The target is DOPA 4,5-dioxygenase from Bdelloidea.

Target sequence: MVNCHSSLHNVYLRAKAGSAIGNRPHDSVNTRAAIPIKTSKSAPINPDLFFPPLSGQSNNDFHPQLRQLPSANDPLYYYSWHIHTYFFHENKNVTARALAIREQFMNYFEIKKCEGNCFMGGIFDNCTRMCVWDPVMGVDGPHPYGQWGVYLPNELLSDTLMWMSANHGEFEVLFHPNTGEMIGDHDSQQRAMWIKQQVPLDLDFLRWLQCQWFGC

Starting minibinder sequence: MFEKVIEKIEKVVENIKEKSKNKKFVRRSERALKKIKEMGIEDEELLEAIDEILDVILKHPDPDVAYYFLLQLALALWAIKEGKGPDDLNF

Here is the predicted structure of the unmutated complex.
Amino acid sequence: MVNCHSSLHNVYLRAKAGSAIGNRPHDSVNTRAAIPIKTSKSAPINPDLFFPPLSGQSNNDFHPQLRQLPSANDPLYYYSWHIHTYFFHENKNVTARALAIREQFMNYFEIKKCEGNCFMGGIFDNCTRMCVWDPVMGVDGPHPYGQWGVYLPNELLSDTLMWMSANHGEFEVLFHPNTGEMIGDHDSQQRAMWIKQQVPLDLDFLRWLQCQWFGC
Amino acid sequence: MFEKVIEKIEKVVENIKEKSKNKKFVRRSERALKKIKEMGIEDEELLEAIDEILDVILKHPDPDVAYYFLLQLALALWAIKEGKGPDDLNF
């Protein structure tokens, strides 16, 4: 078993959310018992696992896509990627098939579910090259219905793309980079890529969030 | 402890202002600092977690990477304020 070392930050951020605001909603069943918060003991954050060395680098030096759409006046840095696999979460049979593909993915890449999950988009989970989120059974952020997610470093993009291309089955899959320009990262007209068909994402939510925290 | 955390974020933002050539990153960093100040965090365990994150950010030599880490910290804090867990940060 691979030991995943999420920092104490992940444990405390999760515990605080649970104690201050209540439990994370999960309404696929009619009962909402207090959900035990998984705790994680982890090594300090190692950003080298999530970012390539920056020396002598621009995000566009070796990848044509990195030079394609400069944001504002500066080139974009591609720090990592997310993968989202979408499914109709209120259909139990569809959900079971979607989660079977998630299990096959984790087995193929030898990923164990980490305590603390993919805290902060996987940046602080330094125990594996990839991190797989628990499935979300409903609307969350830009995602309009159920999905399960993966955080991955740039070096694993080709392997995961090949696996998902062969194994996505009936499900739509989003690949998007993390550049710090999150609206364009999710926009099919910019940096988002899709297997099968595009799922309409709520980009207006991302614009709202950016304005609330980072300015318009 | 909150004041100590804010002082560290101010240092992160000052490093970004001094070293980053991206004016957008500077402006966004200043906005994030303002928002975190407005939160008035009192939970000592949360403040300790943020303090550890900030120590990592302060050591990073590239201000644009420091900015990206600060961005991710702000998103995590937003999620906590909205009652979300880490599973809800998979944008």
């Amino acid at each position: 078993m691979v030991n995943c070392h999420s920092s104490l930050h992940n444990v405390y951020l999760r515990a605080k959310a649970g104690s201050a605001i209540g439990n994370r909603p999960h309404d696929s069943v009619n009962t909402r018992a207090a959900i035990p918060i998984k705790t994680s003991k982890s090594a300090p954050i190692n950003p080298d696992l999530f970012f390539p060395p920056l020396s002598g680098q621009s995000n566009n030096d070796f990848h044509p896509q990195l030079r394609q759409l400069p944001s504002a006046n500066d080139p974009l840095y591609y720090y990592s990627w997310h993968i989202h696999t979408y499914f109709f979460h209120e259909n139990k049979n569809v959900t079971a098939r979607a989660l079977a593909i998630r299990e096959q993915f984790m087995n193929y890449f030898e990923i164990k579910k980490c305590e603390g999950n993919c805290f902060m988009g996987g940046i602080f989970d330094n125990c594996t090259r990839m991190c797989v989120w628990d499935p979300v059974m409903g609307v969350d952020g830009p995602h309009p219905y159920g999905q399960w997610g993966v955080y991955l470093p740039n070096e694993l993009l080709s392997d995961t793309l090949m696996w998902m291309s062969a194994n996505h089955g009936e499900f739509e899959v989003l690949f998007h980079p993390n550049t710090g320009e999150m609206i364009g990262d999710h926009d099919s007209q910019q940096r988002a890529m899709w297997i099968k068909q595009q799922v309409p994402l709520d980009l207006d939510f991302l614009r709202w969030l950016q304005c609330q925290w980072f300015g318009c | 402890m909150f004041e100590k955390v804010i002082e560290k974020i101010e240092k992160v933002v000052e490093n970004i202002k001094e070293k980053s050539k991206n004016k957008k990153f500077v402006r966004r960093s200043e906005r994030a600092l303002k928002k975190i100040k407005e939160m008035g965090i009192e939970d000592e365990e949360l403040l300790e977690a943020i303090d550890e994150i900030l120590d990592v950010i302060l050591k990073h030599p590239d201000p644009d990477v420091a900015y990206y880490f600060l961005l991710q910290l702000a998103l995590a804090l937003w999620a906590i304020k909205e009652g979300k867990g880490p599973d809800d940060l998979n944008f």

All structures and binding effects described here are computed predictions, not measurements.

## Design 1: positions 25 and 81

The binder substitutions Phe25Thr, in helix 2, and Lys81Gln, in helix 4, are together predicted to be neutral. Phe25 only grazes target Glu181, and threonine has no lasting partner, while position 81 trades a faint contact with target Ile21 for one with Trp213. Both sites appear too peripheral to matter much. The starting design remains the current lead.

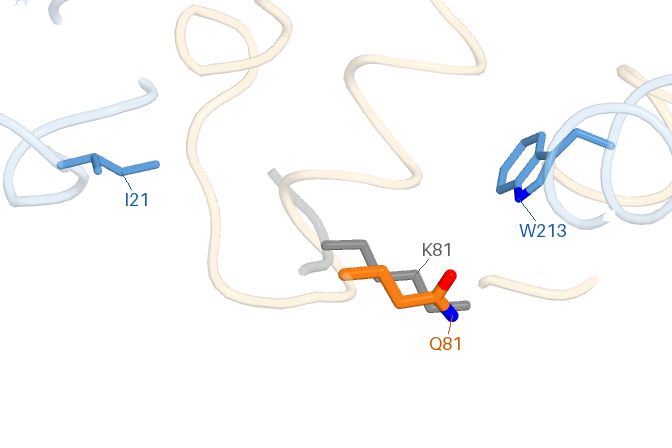
Lys81Gln near target Ile21 and Trp213, with the old side chain gray, the new one orange and target residues blue. Throughout, dashed lines are the polar contacts of just the one model drawn; only those that persist from model to model count as bonds in the text.

## Design 2: position 80

Ile80Leu, in helix 4, is predicted to be tolerated, without a gain. Isoleucine brushes target Ile21, whereas leucine brushes Leu8 and Tyr12. Exchanging similar hydrophobic side chains at the rim probably buries little extra surface, and the lead stays.

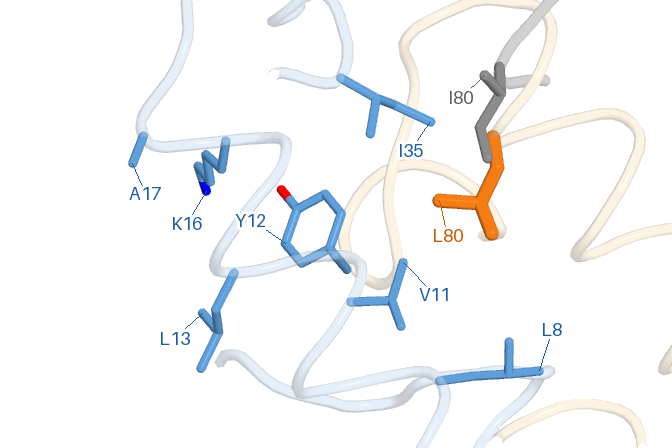
Ile80Leu with target residues including Leu8, Val11 and Tyr12.

## Design 3: positions 56 and 75

Combining Val56Ile in helix 3 with Leu75Trp in helix 4 is predicted to weaken binding. Position 56 loses target Ile45 and only skims Phe124. Trp75 keeps leucine's partners, target Leu209 and Phe214, and adds Met182, but the binder moves and its Ala74 loses target Phe214. The indole may be too bulky here, although neither substitution is tested alone. Both are dropped.

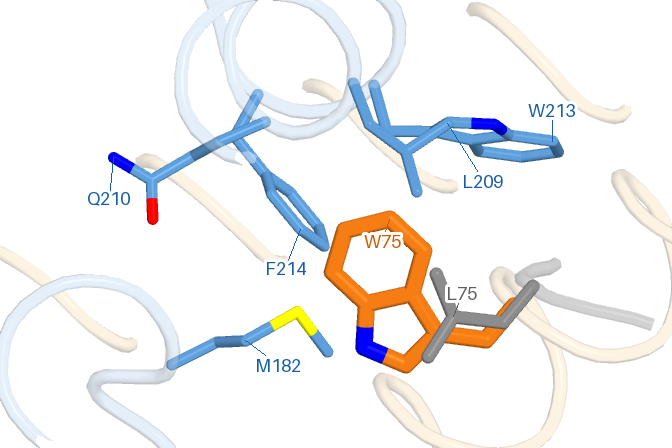
Leu75Trp beside target Met182, Leu209, Trp213 and Phe214.

## Design 4: positions 35 and 90

Lys35Thr in helix 2 and Asn90Gln in the C-terminal tail have a neutral predicted effect. Position 35 still rests against target Trp213, and its hydrogen bond moves from the backbone of Gln212 to that of Trp213. Gln90 retains target Trp133, His143 and Gln147, while exchanging a bond to His84 for one to the Asp134 backbone. These trades seem to balance, leaving the lead unchanged.

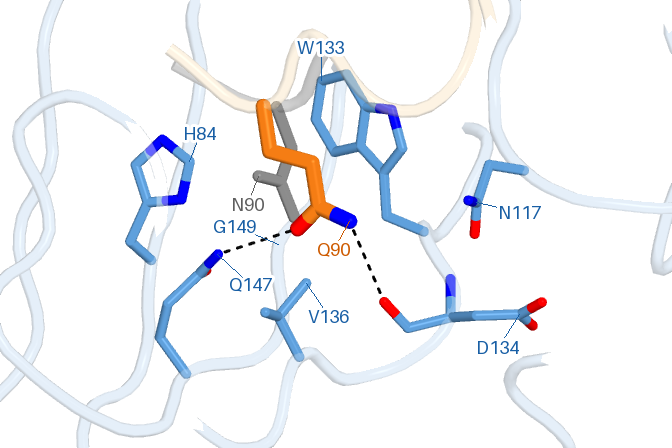
Asn90Gln among target His84, Trp133, Asp134 and Gln147.

## Design 5: positions 53 and 80

Ile53Val with Ile80Val is predicted to bind about as well as the current lead. As the binder resettles, position 53 in helix 3 keeps target Phe124 and swaps Ile45 for Met120, while Val80 has no persistent contact. The smaller side chain at 53 apparently still finds enough nonpolar surface. Neither substitution is kept.

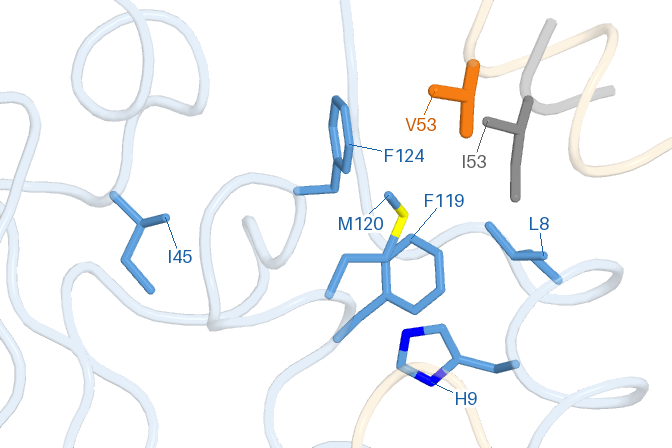
Ile53Val near target Ile45, Met120 and Phe124.

## Design 6: positions 31 and 60

Arg31Asn in helix 2 and His60Ser in the loop after helix 3 give a predicted gain. Like arginine, Asn31 lies against target Phe214, but its short amide also hydrogen bonds to that residue's backbone. Position 60 has no regular partner before or after; elsewhere, binder Val56 gains target Phe51. The new hydrogen bond is a plausible cause, though an indirect effect of serine is possible. This design becomes the current lead.

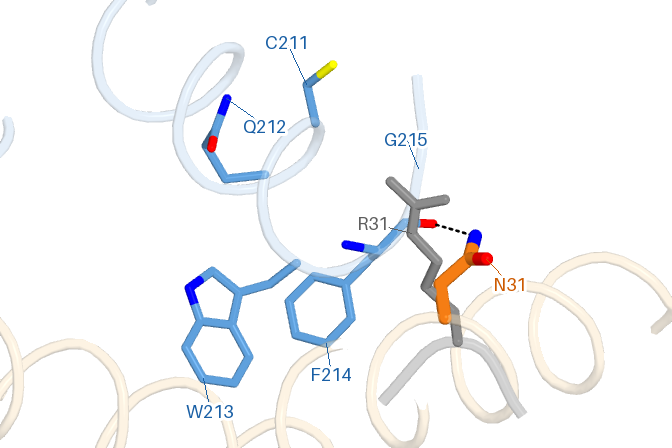
Arg31Asn beside target Trp213, Phe214 and Gly215.

## Design 7: position 48

Glu48Gln, in helix 3, is predicted to be neutral. It removes a salt bridge to target Lys41 and supplies no replacement. That ion pair probably contributes little, as is common where water competes for the charges. The lead keeps Glu48.

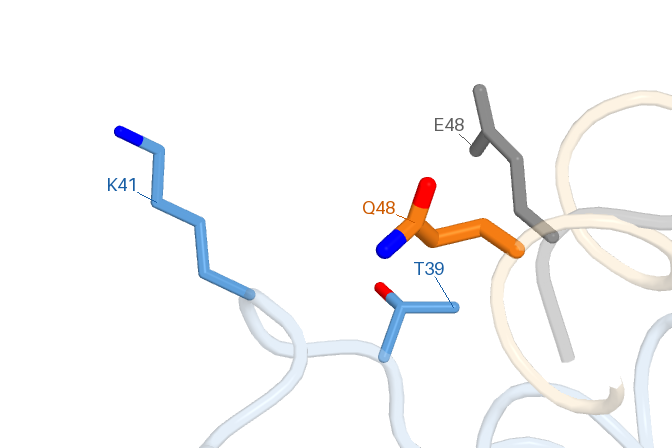
Glu48Gln with target Thr39 and Lys41.

## Design 8: position 32

Ala32Lys, in helix 2, is predicted to be strongly deleterious. Both side chains touch target Phe214, but with lysine the binder is displaced: its Arg28 loses Phe214, its Asn31 loses the bond to that residue's backbone, and its Lys24 loses a salt bridge to target Glu181. A long, charged side chain seems not to fit where a methyl group allows close approach. Ala32 stays.

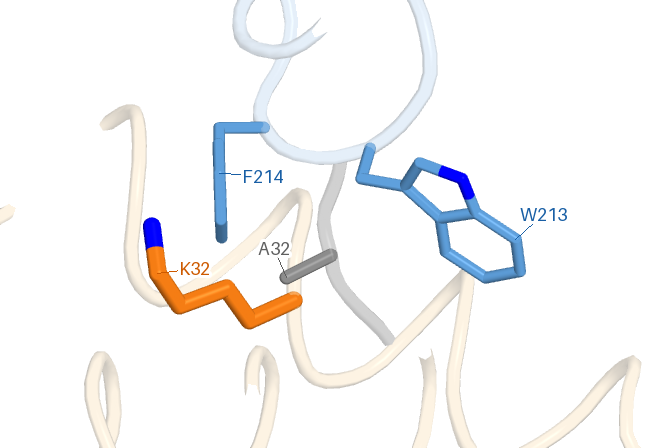
Ala32Lys next to target Trp213 and Phe214.

## Design 9: position 85

Gly85Asp, in the tail, is predicted to strengthen binding. Glycine has no lasting contact, whereas aspartate hydrogen bonds to target His9 and lies against Tyr12. Nearby, binder Asp87 gains bonds to target Ser6 and His9. This anchoring to the target's N-terminal region appears to outweigh contacts lost at target Met120, and Asp85 joins the current lead.

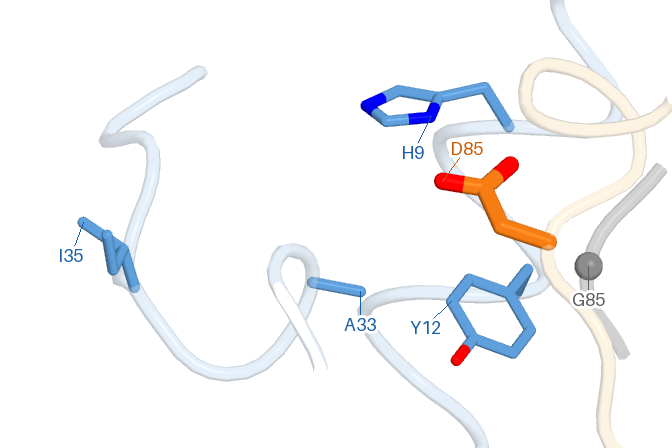
Gly85Asp near target His9 and Tyr12.

## Design 10: positions 56 and 71

Val56Phe and Leu71Ser are jointly predicted to be beneficial. Position 56 leaves target Pro47, Phe50 and Phe51 for Ile123. In helix 4, Ser71 keeps target Phe214 but gives up Gly180, and binder Leu77 now reaches target Trp213. The smaller residue may let the helix settle, or the phenyl ring may suit nonpolar Ile123; the pair cannot separate these possibilities. Both are carried forward.

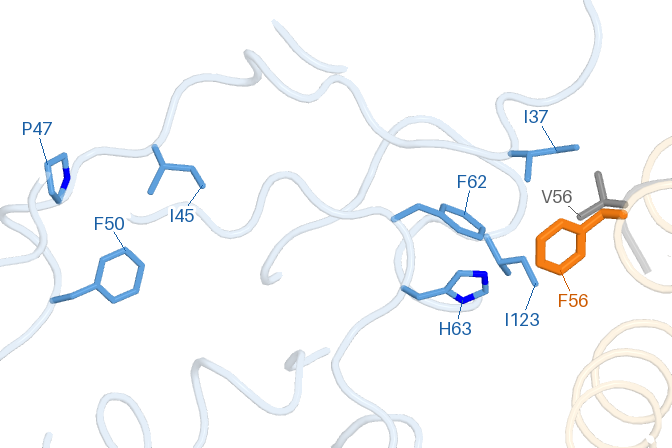
Val56Phe among target Pro47, Phe50 and Ile123.

## Design 11: positions 78 and 87

Trp78Val in helix 4 and Asp87His in the tail produce a large predicted loss. Valine keeps target Leu209 and Trp213 but no longer reaches Phe205. His87 meets target Phe119 in place of aspartate's hydrogen bonds to His5 and Ser6, and the binder changes position. Removing a large ring from a hydrophobic cluster is a likely cost, though histidine may contribute. The lead is unchanged.

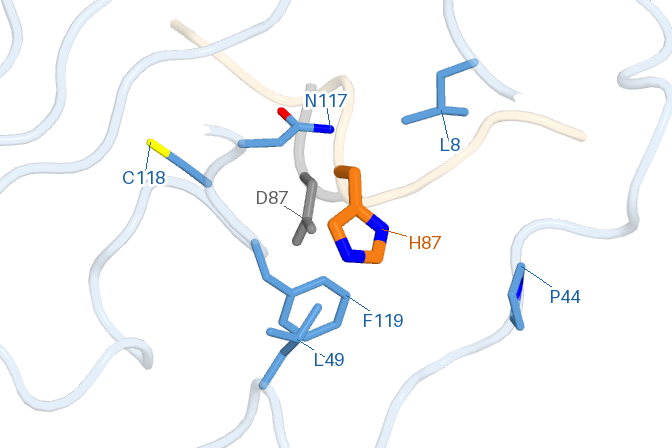
Asp87His near target Asn117, Cys118 and Phe119, with the old binder superimposed on the new placement.

## Design 12: positions 28 and 91

Arg28Tyr in helix 2 and Phe91Trp at the C-terminus are predicted to be tolerated, with no advantage. Tyr28 gives up the salt bridge to target Glu181 but keeps Phe214 and adds Gln210. Trp91 preserves phenylalanine's contacts with target Gly141, Pro142, Phe205, Leu206 and Leu209, suggesting that this pocket accepts either aromatic ring. Neither is adopted.

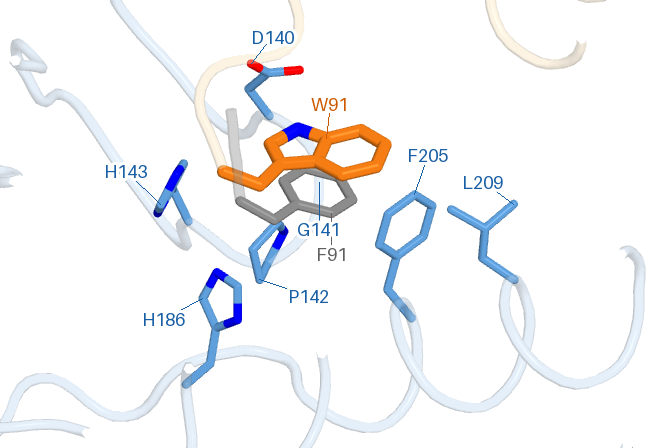
Phe91Trp among target Gly141, Pro142, Phe205 and Leu209.

## Design 13: positions 25 and 73

With Phe25Lys and Leu73Trp, the design is predicted to bind far worse. Position 25 still only grazes target Glu181. In helix 4, Trp73 presses against target Leu8, which leucine scarcely reaches. Meanwhile binder Lys24 loses its salt bridge to target Glu181, and binder Asp62 and Val65 lose interactions with target Tyr77. Added bulk or an altered binder core could be responsible, but the local contacts do not explain the size of the loss. Both are discarded.

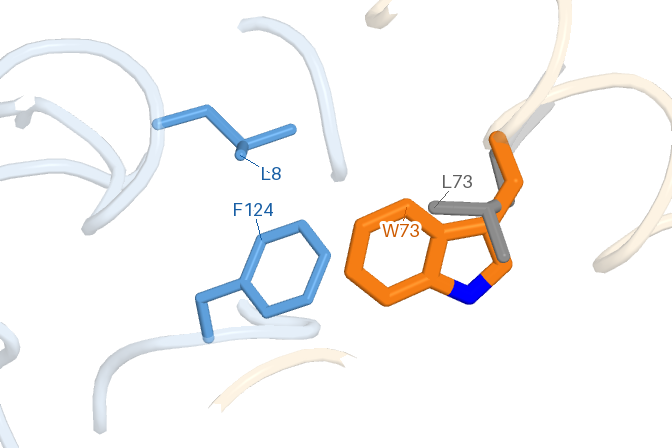
Leu73Trp with target Leu8 and Phe124, the old binder overlaid on the new placement.

## Design 14: positions 62 and 85

The loop substitutions Asp62Ile and Asp85Trp are predicted to be severely damaging. Ile62 meets target Phe62 instead of hydrogen bonding to Tyr77. Trp85 spreads across target Tyr12, Lys16 and Ile21 but loses the bond to His9, and the binder moves. Nonpolar contact seems a poor replacement for at least one of these polar anchors, so the lead retains both aspartates.

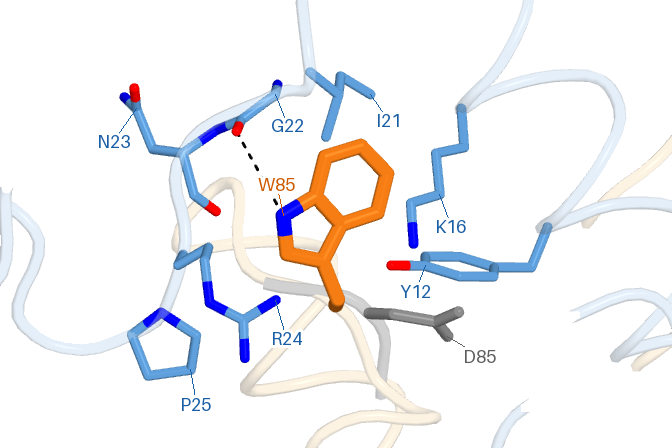
Asp85Trp beside target Tyr12, Lys16 and Ile21.

## Design 15: positions 28 and 35

Arg28Glu and Lys35Glu, both charge reversals in helix 2, are predicted to weaken binding greatly. Glu28 replaces the salt bridge to target Glu181 with a hydrogen bond to Gln210, while Glu35 still touches target Trp213. The binder shifts, and its Lys24 loses a salt bridge to target Asp74. Since designs with uncharged residues at either position are tolerated, repulsion from this acidic region is a likelier explanation than the missing Arg28 salt bridge alone. The lead stays.

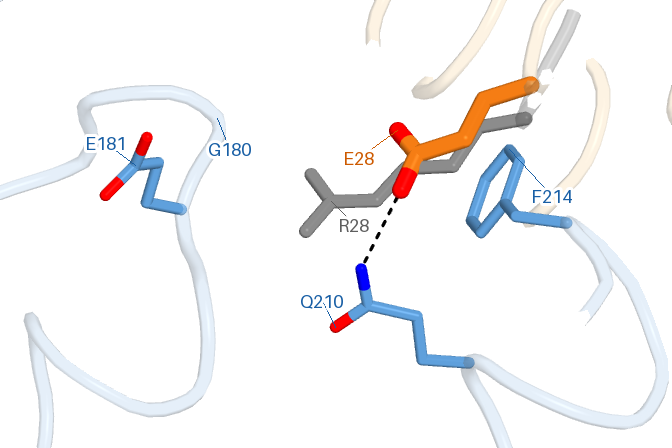
Arg28Glu near target Glu181, Gln210 and Phe214.

## Design 16: positions 45 and 87

Glu45Gln in helix 3, paired with Asp87Met, is predicted to be neutral. Gln45 turns a salt bridge with target Arg14 into a hydrogen bond. Met87 loses the bonds to target His5 and Ser6 but lies against His9, Gly116, Cys118 and Phe119, and its backbone still bonds to target Trp133. The new packing may offset the polar losses. Neither substitution is retained.

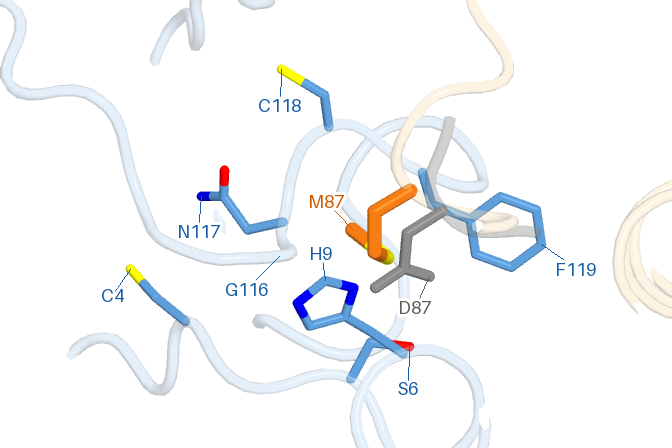
Asp87Met among target Ser6, His9, Cys118 and Phe119.

## Design 17: positions 56 and 87

Phe56Met with Asp87Thr leaves predicted binding about the same. The binder adjusts, and position 56 moves from target Ile123 to Asn60. Thr87 hydrogen bonds to target His9 instead of His5 and Ser6, keeping its backbone bond to Trp133. This further tolerance at position 87 points toward Trp78Val as the main liability in design 11, without proving it. The current lead stands.

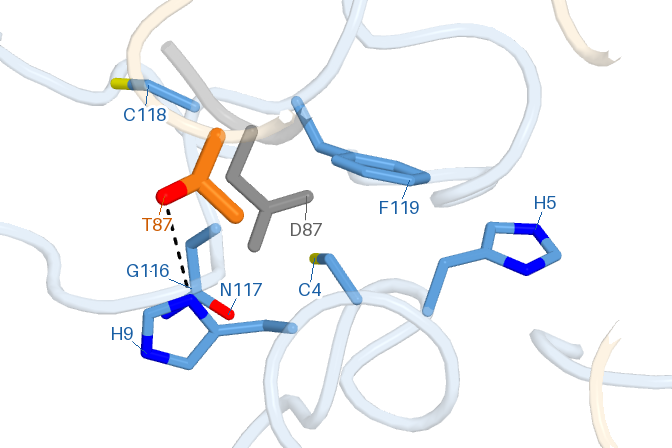
Asp87Thr near target His5, His9 and Phe119.

## What the predictions favor

Design 10 is the best overall and is predicted to bind far better than the start. It carries Arg31Asn, Val56Phe, His60Ser, Leu71Ser and Gly85Asp.

Final sequence: MFEKVIEKIEKVVENIKEKSKNKKFVRRSENALKKIKEMGIEDEELLEAIDEILDFILKSPDPDVAYYFLSQLALALWAIKEGKDPDDLNF

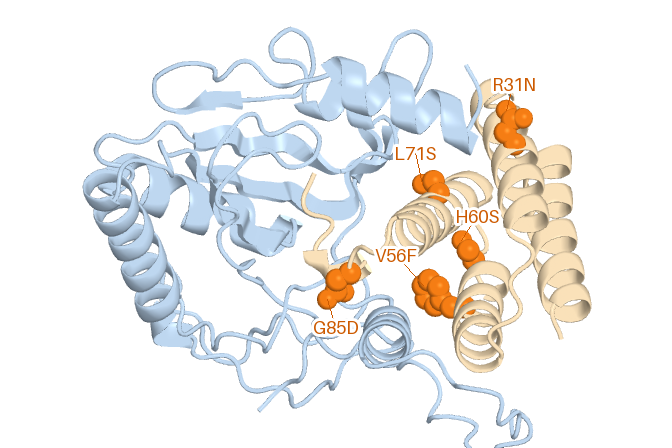
The final complex, with the target pale blue, the binder pale orange and side chains that differ from the start as orange spheres.

The predictions favor a close fit around target Phe205, Leu209, Trp213 and Phe214. On the binder, that means a small residue at 32, a short hydrogen-bonding side chain at 31, leucine at 75, tryptophan at 78 and an aromatic ring at 91. Hydrophobic residues at 53 and 56 cover target Phe124 and Ile123, with Phe56 favored in combination with Ser71.

Around this core, the models favor aspartate at binder position 85 for target His9, and probably at 62 for target Tyr77. The tail also attaches through its backbone at 87, 90 and 91, which may explain why it accepts some side-chain variety. The substitutions to avoid are a long, charged residue at 32 and, on the evidence of paired changes, acidic residues at 28 and 35, tryptophan at 73 or 75, a small residue at 78, and hydrophobic replacements for the aspartates at 62 and 85.